Interviewer: The target is an ASCH domain-containing protein from Acinetobacter: MNIVLSIKPQFTNLILDGSKTIEMRTKIGKNFINGATIIIYSSTPIKAIVATAKINQIQILKKNEITEEHLKKICISEQYFNDYMQEKENCYLIEIKHVKKLDTPLYLKDLRKLGFTAPQSFCYAKECVQNLIDRQL

The starting antibody Fv, numbered sequentially along each chain, is: VH: EVQLVESGGGLVQPGGSLRLSCAASGYTFSDYTMNWVRQAPGKGLEWMGWISSDGDDTIYADSVKGRFTFSLDTSKSTAYLQMNSLRAEDTAVYYCARLDDGDYLDYWGQGTLVTVSS VL: DIQMTQSPSSLSASVGDRVTITCKASQNIDYGLAWYQQKPGKAPKALIYSGYYLQSGVPYRFSGSGSGTDFTLTISSLQPEDFATYYCQQYFYRRHTFGQGTKVEIK

Folding the sequences together gives this model.
Amino acid sequence: MNIVLSIKPQFTNLILDGSKTIEMRTKIGKNFINGATIIIYSSTPIKAIVATAKINQIQILKKNEITEEHLKKICISEQYFNDYMQEKENCYLIEIKHVKKLDTPLYLKDLRKLGFTAPQSFCYAKECVQNLIDRQL
Amino acid sequence: EVQLVESGGGLVQPGGSLRLSCAASGYTFSDYTMNWVRQAPGKGLEWMGWISSDGDDTIYADSVKGRFTFSLDTSKSTAYLQMNSLRAEDTAVYYCARLDDGDYLDYWGQGTLVTVSS
Amino acid sequence: DIQMTQSPSSLSASVGDRVTITCKASQNIDYGLAWYQQKPGKAPKALIYSGYYLQSGVPYRFSGSGSGTDFTLTISSLQPEDFATYYCQQYFYRRHTFGQGTKVEIK
Repeated sequence: MNIVLSIKPQFTNLILDGSKTIEMRTKIGKNFINGATIIIYSSTPIKAIVATAKINQIQILKKNEITEEHLKKICISEQYFNDYMQEKENCYLIEIKHVKKLDTPLYLKDLRKLGFTAPQSFCYAKECVQNLIDRQL
Repeated sequence: EVQLVESGGGLVQPGGSLRLSCAASGYTFSDYTMNWVRQAPGKGLEWMGWISSDGDDTIYADSVKGRFTFSLDTSKSTAYLQMNSLRAEDTAVYYCARLDDGDYLDYWGQGTLVTVSS
Repeated sequence: DIQMTQSPSSLSASVGDRVTITCKASQNIDYGLAWYQQKPGKAPKALIYSGYYLQSGVPYRFSGSGSGTDFTLTISSLQPEDFATYYCQQYFYRRHTFGQGTKVEIK
């Protein structure tokens, strides 16, 4: 089951240029497994699917186990991390690989015609969305 | 038309409790995070926190943490704000506001006044 | 916590004036800033999101600019209905912060 991840545009740009290799979440779904396909949705103001990637591995770490090296690969400041993890004890570090940029972004206005709703955090991709992505390959 | 309607405001004594409702219509309730914002008389806007559309994730501002609780009833398209241990400084107009694509507050309710006074 | 500081706290202007309001963030918030208009006794209304995108139905005399820490709301030719209080808000972090507001009054 392919996973649509909603990610802010500055972080999707860092994924695309190779600087960001880890996506951090406090919550994931049951289908977040090694080798799963990630469909990267760049949120407002871009509002488009811009890339795909694969999950290389997922680490579950306590807040106090996060190092400067982790923050570098996640591409967030300590301030951002502390805000994100407020009242949270654990996080999931989703290491990504094989990032493939789409030639043409799939914009939300067009995806809505297929019944797609932009997720707040993540959702699972329907076949119609996957077919549009496959045409870009 | 997106509409948010707050209700349940009124006069309450210090130390009391009150539950506010935010009835939503004109959109798919389960697609959007709900925020609570308050405004004391003559003062600016104060962000109070949010609750995710599935109810599983919440953030509270420090000023209300531990005393206020957000919840949802998806079957009624309604968000709730439970206020306990109320103080005089909690006197304000309370707004619910919808988070667009997880970013900014695109639609607001009209507000409901809560007065905390002896 | 991210602090949002608006300048000025209030201003007096005439219909037709160009009005500029600034908002400064204590940390880099990229483009994660919105502007709201609030008239007395009414709920706030969104004007600008992502620093410079106009919300649907907002007149083109409103514009936003800036990124990072310094943001500006401009009203190119003030109209009678624009006398209100304006708030900026950062939403780059999960914990949101409003500026203290700028009251725009008739001169």

Designer: None of these binders has been made or assayed; structures and outcomes alike are predictions.

Interviewer: The first step is VL Y93D. What happens?

Designer: It is predicted to weaken binding greatly. In CDR-L3, VL Tyr93 rests against the target's helical residues Gln79, Tyr80 and Asp83. Aspartate removes the ring and brings a negative charge near Asp83, and no reliable binding mode emerges. The starting design remains the template, the one each edit builds on.

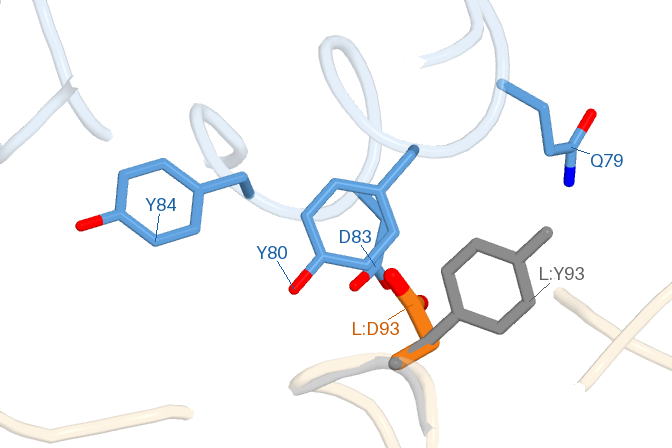
VL Y93D, with the old side chain gray, the new one orange, and target Gln79, Tyr80, Asp83 and Tyr84 blue. In every panel, a dashed line is a polar contact in that particular model; a bond that most other predictions lack is treated as absent in the text.

Interviewer: What about VL G32D, in CDR-L1?

Designer: The predicted effect is positive. Glycine has no lasting contact with the target, whereas aspartate forms a salt bridge with target Lys8 and a hydrogen bond with Gln10. These probably outweigh some lost packing by VL Phe92 and VL Arg95. This becomes the template.

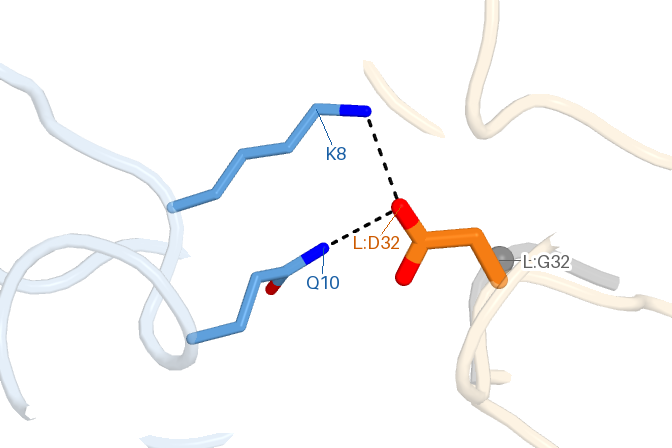
VL G32D beside target Lys8 and Gln10.

Interviewer: And VL Y93E?

Designer: It is far inferior by the score, and is dropped. Glutamate reaches farther than aspartate but likewise offers no ring to target Gln79, Tyr80 and Asp83. The binder's placement becomes uncertain.

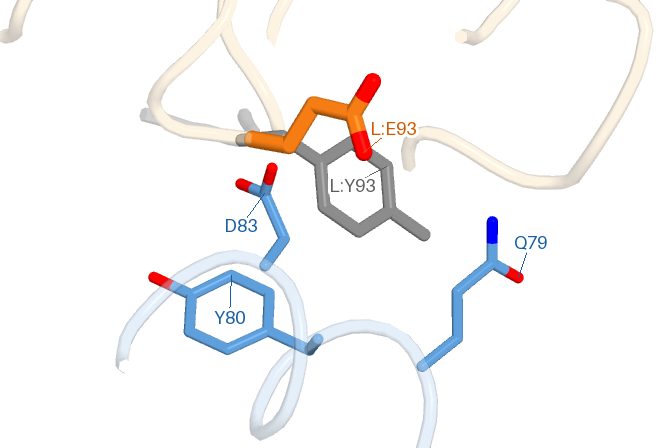
VL Y93E beside target Gln79, Tyr80 and Asp83.

Interviewer: How does VL Y93S fare?

Designer: The predicted effect is strongly negative, so the template stands. Again no dependable complex forms in the model. Serine is neutral, which suggests that repulsion from target Asp83 cannot be the whole explanation at this position.

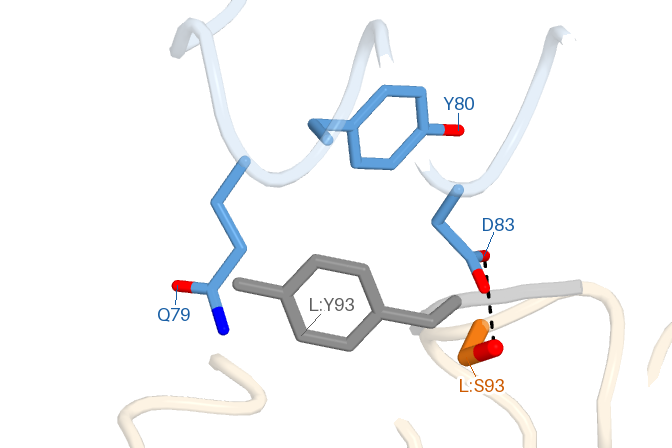
VL Y93S beside target Gln79, Tyr80 and Asp83.

Interviewer: What does VL D32L do?

Designer: It is predicted to weaken binding. Leucine only grazes target Lys8 and Gln10, giving up the salt bridge and hydrogen bond, and VL Phe92 loses its backbone hydrogen bond to Lys8. Filling the space seems no substitute for matching its polarity, and aspartate stays.

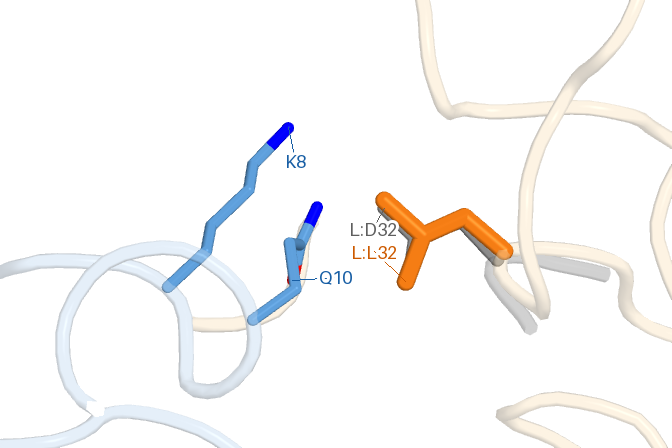
VL D32L beside target Lys8 and Gln10.

Interviewer: What about VH D57Y, in CDR-H2?

Designer: By the score it is far inferior to the template. VH Asp57 pairs with target Lys88. Tyrosine is bulkier and cannot form that salt bridge, and the variant has no trustworthy position on the target.

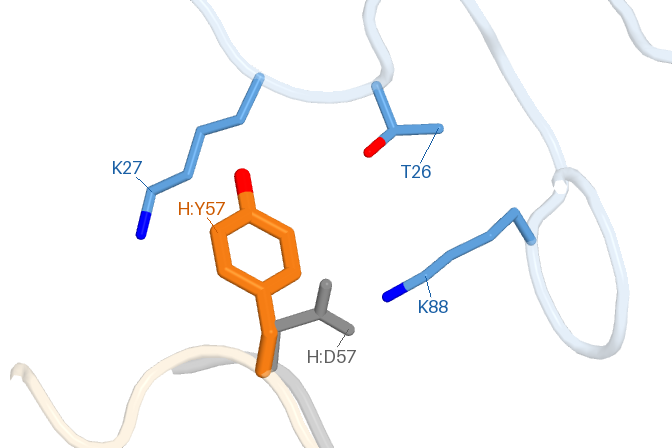
VH D57Y beside target Thr26, Lys27 and Lys88.

Interviewer: And VL Y93V?

Designer: Predicted binding weakens sharply, so tyrosine stays. The binder cannot be placed reliably. Valine is hydrophobic but short, and probably cannot span target Gln79, Tyr80 and Asp83 as the ring does.

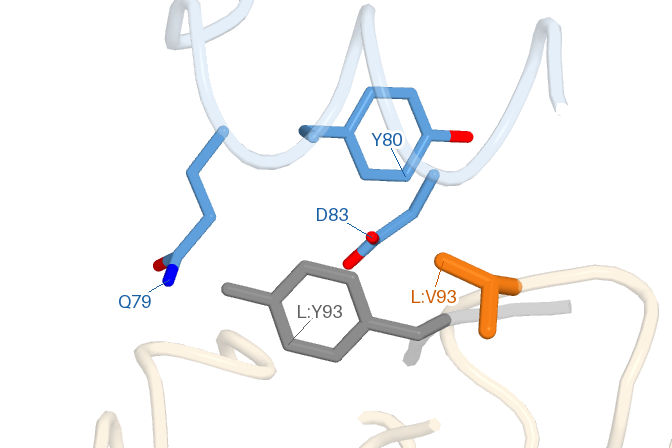
VL Y93V beside target Gln79, Tyr80 and Asp83.

Interviewer: How does VL Y53L, in CDR-L2, compare?

Designer: Its predicted effect is negative, and it is not kept. Leucine still lies against target Pro45, as tyrosine does, but the framework residue VL Tyr49 loses its own contact with that proline. That may contribute, though the contacts leave the cause unclear.

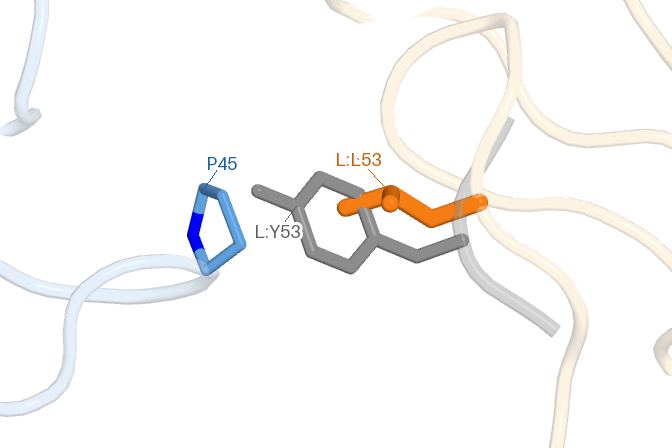
VL Y53L beside target Pro45.

Interviewer: What happens with VH D57I?

Designer: It is predicted to weaken binding greatly, leaving the template unchanged. Isoleucine cannot pair with target Lys88, and the docking is unresolved. With both an aromatic and an aliphatic replacement faring poorly, the lost charge is the likely common cause.

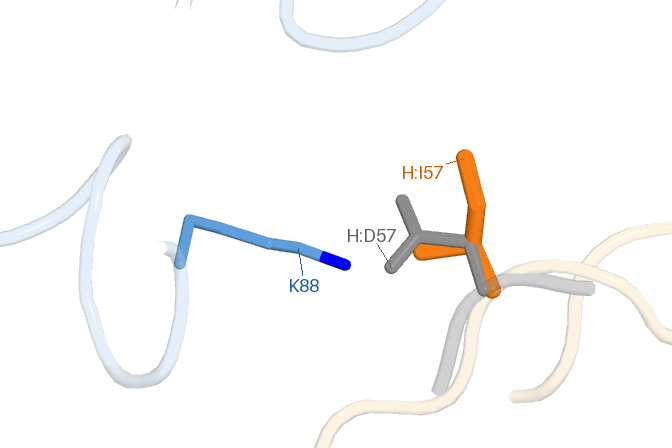
VH D57I beside target Lys88.

Interviewer: And VH Y104D, in CDR-H3?

Designer: That step is far inferior by the score and is discarded. VH Tyr104 only brushes target Thr44, yet with aspartate no convincing complex emerges. So light a contact does not explain this; perhaps the ring supports the loop, or this acidic loop tolerates no further negative charge.

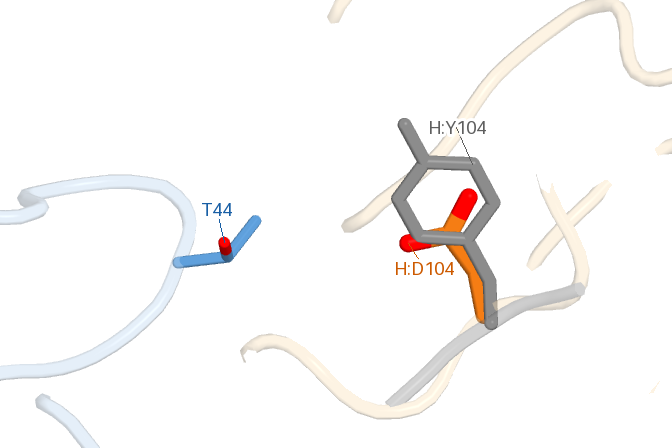
VH Y104D beside target Thr44.

Interviewer: What does VH L99M do in the same loop?

Designer: It is predicted to strengthen binding and joins the template. Leucine has no steady target partner, and methionine merely skims target Gln120. The benefit may be indirect: VH Asp103 gains a salt bridge with target Lys8, although VH Asp100 loses one with target Lys47.

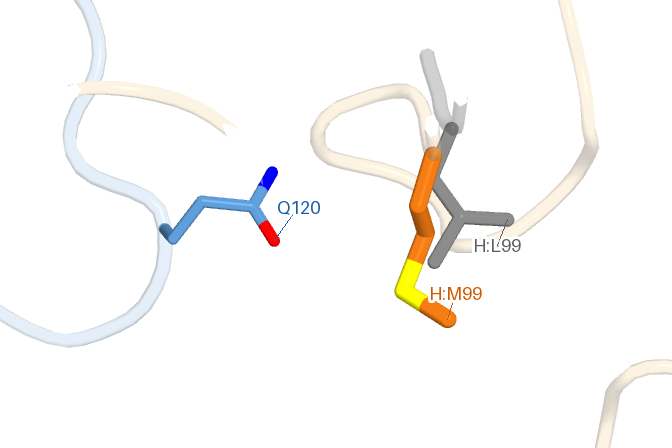
VH L99M beside target Gln120.

Interviewer: How about VH Y32V + VL Y91F?

Designer: The predicted effect is strongly negative, and neither is kept. In the template, VH Tyr32 of CDR-H1 lightly touches target Gln120, and VL Tyr91 of CDR-L3 makes a backbone hydrogen bond to target Lys8. Phenylalanine could in principle keep that bond, but the variant's placement is too uncertain to tell, and neither edit can be blamed alone.

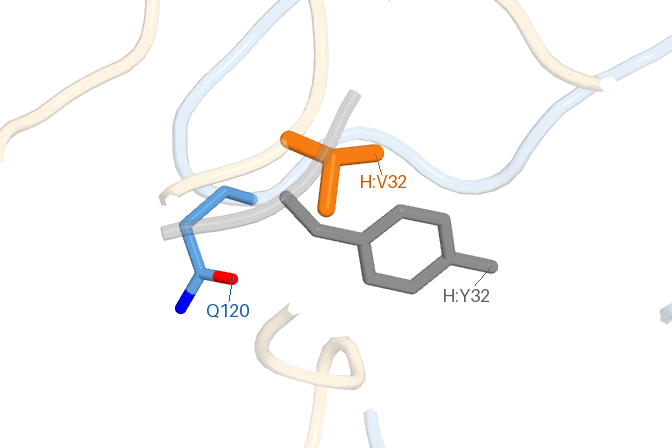
VH Y32V beside target Gln120.

Interviewer: And VL R95H, in CDR-L3?

Designer: Predicted binding is essentially unchanged. Histidine preserves arginine's backbone hydrogen bond to target Asp83 and its hydrogen bond and packing with Gln86. It adds a hydrogen bond and packing with Asp83, to no clear advantage, so the template keeps arginine.

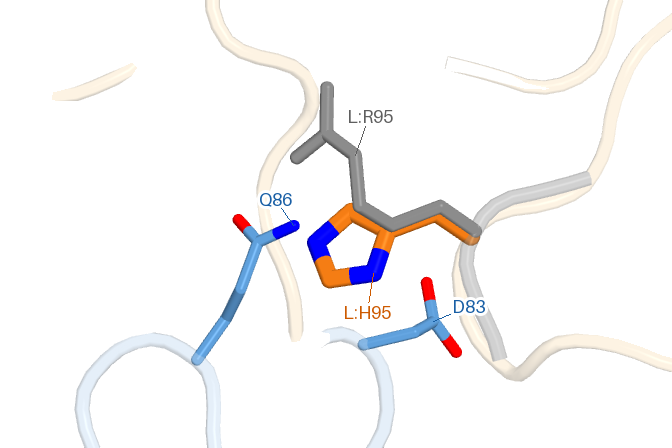
VL R95H beside target Asp83 and Gln86.

Interviewer: What comes of VH T33N + VL D30Y?

Designer: The pair is far superior by the score and becomes the template. In CDR-H1, threonine hardly reaches target Gln120, while asparagine nestles against it and forms a hydrogen bond, as two amides readily can. In CDR-L1, tyrosine rests on target Gln10 as aspartate does, but offers a broader, uncharged surface.

Elsewhere, VH Asp100 regains its salt bridge with target Lys47, VH Ile59 meets target Gln86, and VH Asp101 packs against target Tyr41. VL Gln27, VL Phe92 and VL Arg95 lose hydrogen bonds. The edits arrive together, so the credit cannot be divided.

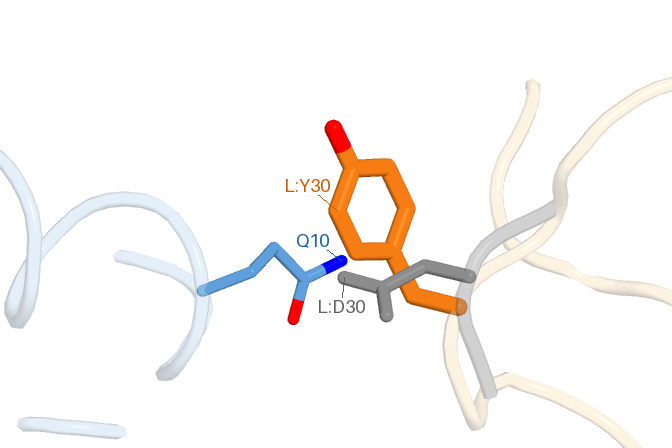
VL D30Y beside target Gln10.

Interviewer: How does VL Y53I fare?

Designer: The predicted effect is neutral, and tyrosine stays. Isoleucine keeps the contact with target Pro45 while VL Tyr49 loses it, just as with leucine, so that loss alone cannot explain leucine's result. Here, restored hydrogen bonds from VL Gln27 to target Gln79 and from VL Arg95 to target Gln86 may compensate.

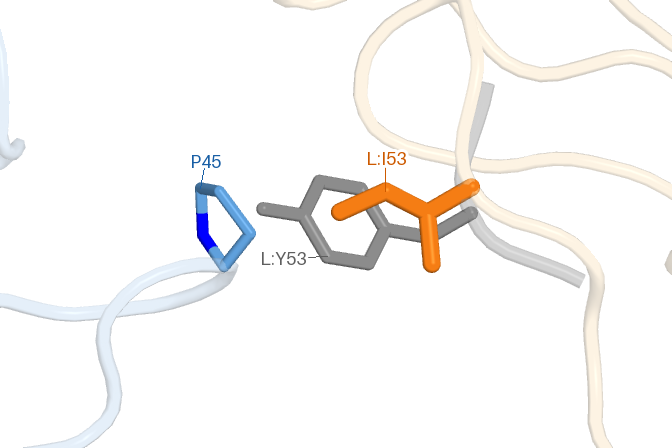
VL Y53I beside target Pro45.

Interviewer: What about VH Y104I + VL Y93W?

Designer: Together they are predicted to weaken binding greatly. Tryptophan retains tyrosine's packing against target Gln79, Tyr80 and Asp83. Isoleucine, however, loses the packing that VH Tyr104 now makes with target Thr44, and VH Asp100 lets go of target Thr44 and Lys47, though it gains a backbone hydrogen bond to Gln120. This suggests a disturbed CDR-H3, but tryptophan may carry a cost too. Neither edit is kept.

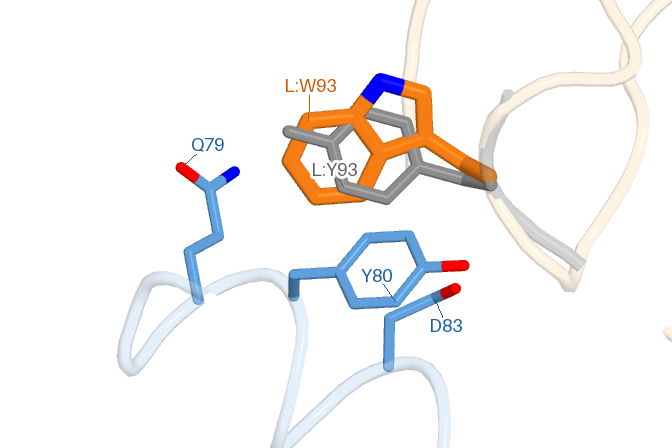
VL Y93W beside target Gln79, Tyr80 and Asp83.

Interviewer: Which design comes out best overall?

Designer: The template carrying VH T33N + VH L99M + VL D30Y + VL G32D, predicted to bind far better than the start: VH: EVQLVESGGGLVQPGGSLRLSCAASGYTFSDYNMNWVRQAPGKGLEWMGWISSDGDDTIYADSVKGRFTFSLDTSKSTAYLQMNSLRAEDTAVYYCARMDDGDYLDYWGQGTLVTVSS VL: DIQMTQSPSSLSASVGDRVTITCKASQNIYYDLAWYQQKPGKAPKALIYSGYYLQSGVPYRFSGSGSGTDFTLTISSLQPEDFATYYCQQYFYRRHTFGQGTKVEIK

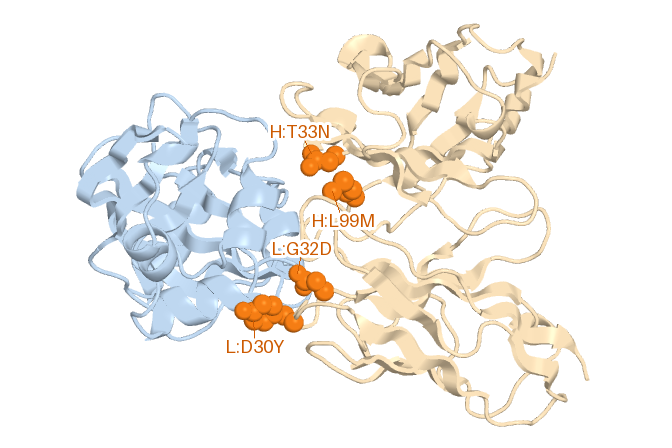
The final complex, with the target pale blue, the binder pale orange, and side chains that differ from the start as orange spheres.

Interviewer: What does this target want from a binder?

Designer: The predictions favor acidic side chains facing its lysines: VL Asp32 and VH Asp103 at Lys8, VH Asp54 and VH Asp56 at Lys27, and VH Asp100 at Lys47. They also favor keeping VH Asp57, although its bridge to target Lys88 is not among the final contacts.

Aromatic rings supply much of the packing: VL Tyr93 on the target helix around Tyr80, VL Phe92 on target Gln10, Phe11 and Tyr80, and VH Tyr104 on target Thr44. VH Asn33 at target Gln120 and VL Tyr30 at target Gln10 are favored as a pair, and VH Met99 seems to help indirectly.

There is room for histidine at VL 95 and isoleucine at VL 53. The predictions disfavor small or acidic residues at VL 93, leucine at VL 32 or VL 53, hydrophobic replacements at VH 57, and aspartate in place of the ring at VH 104.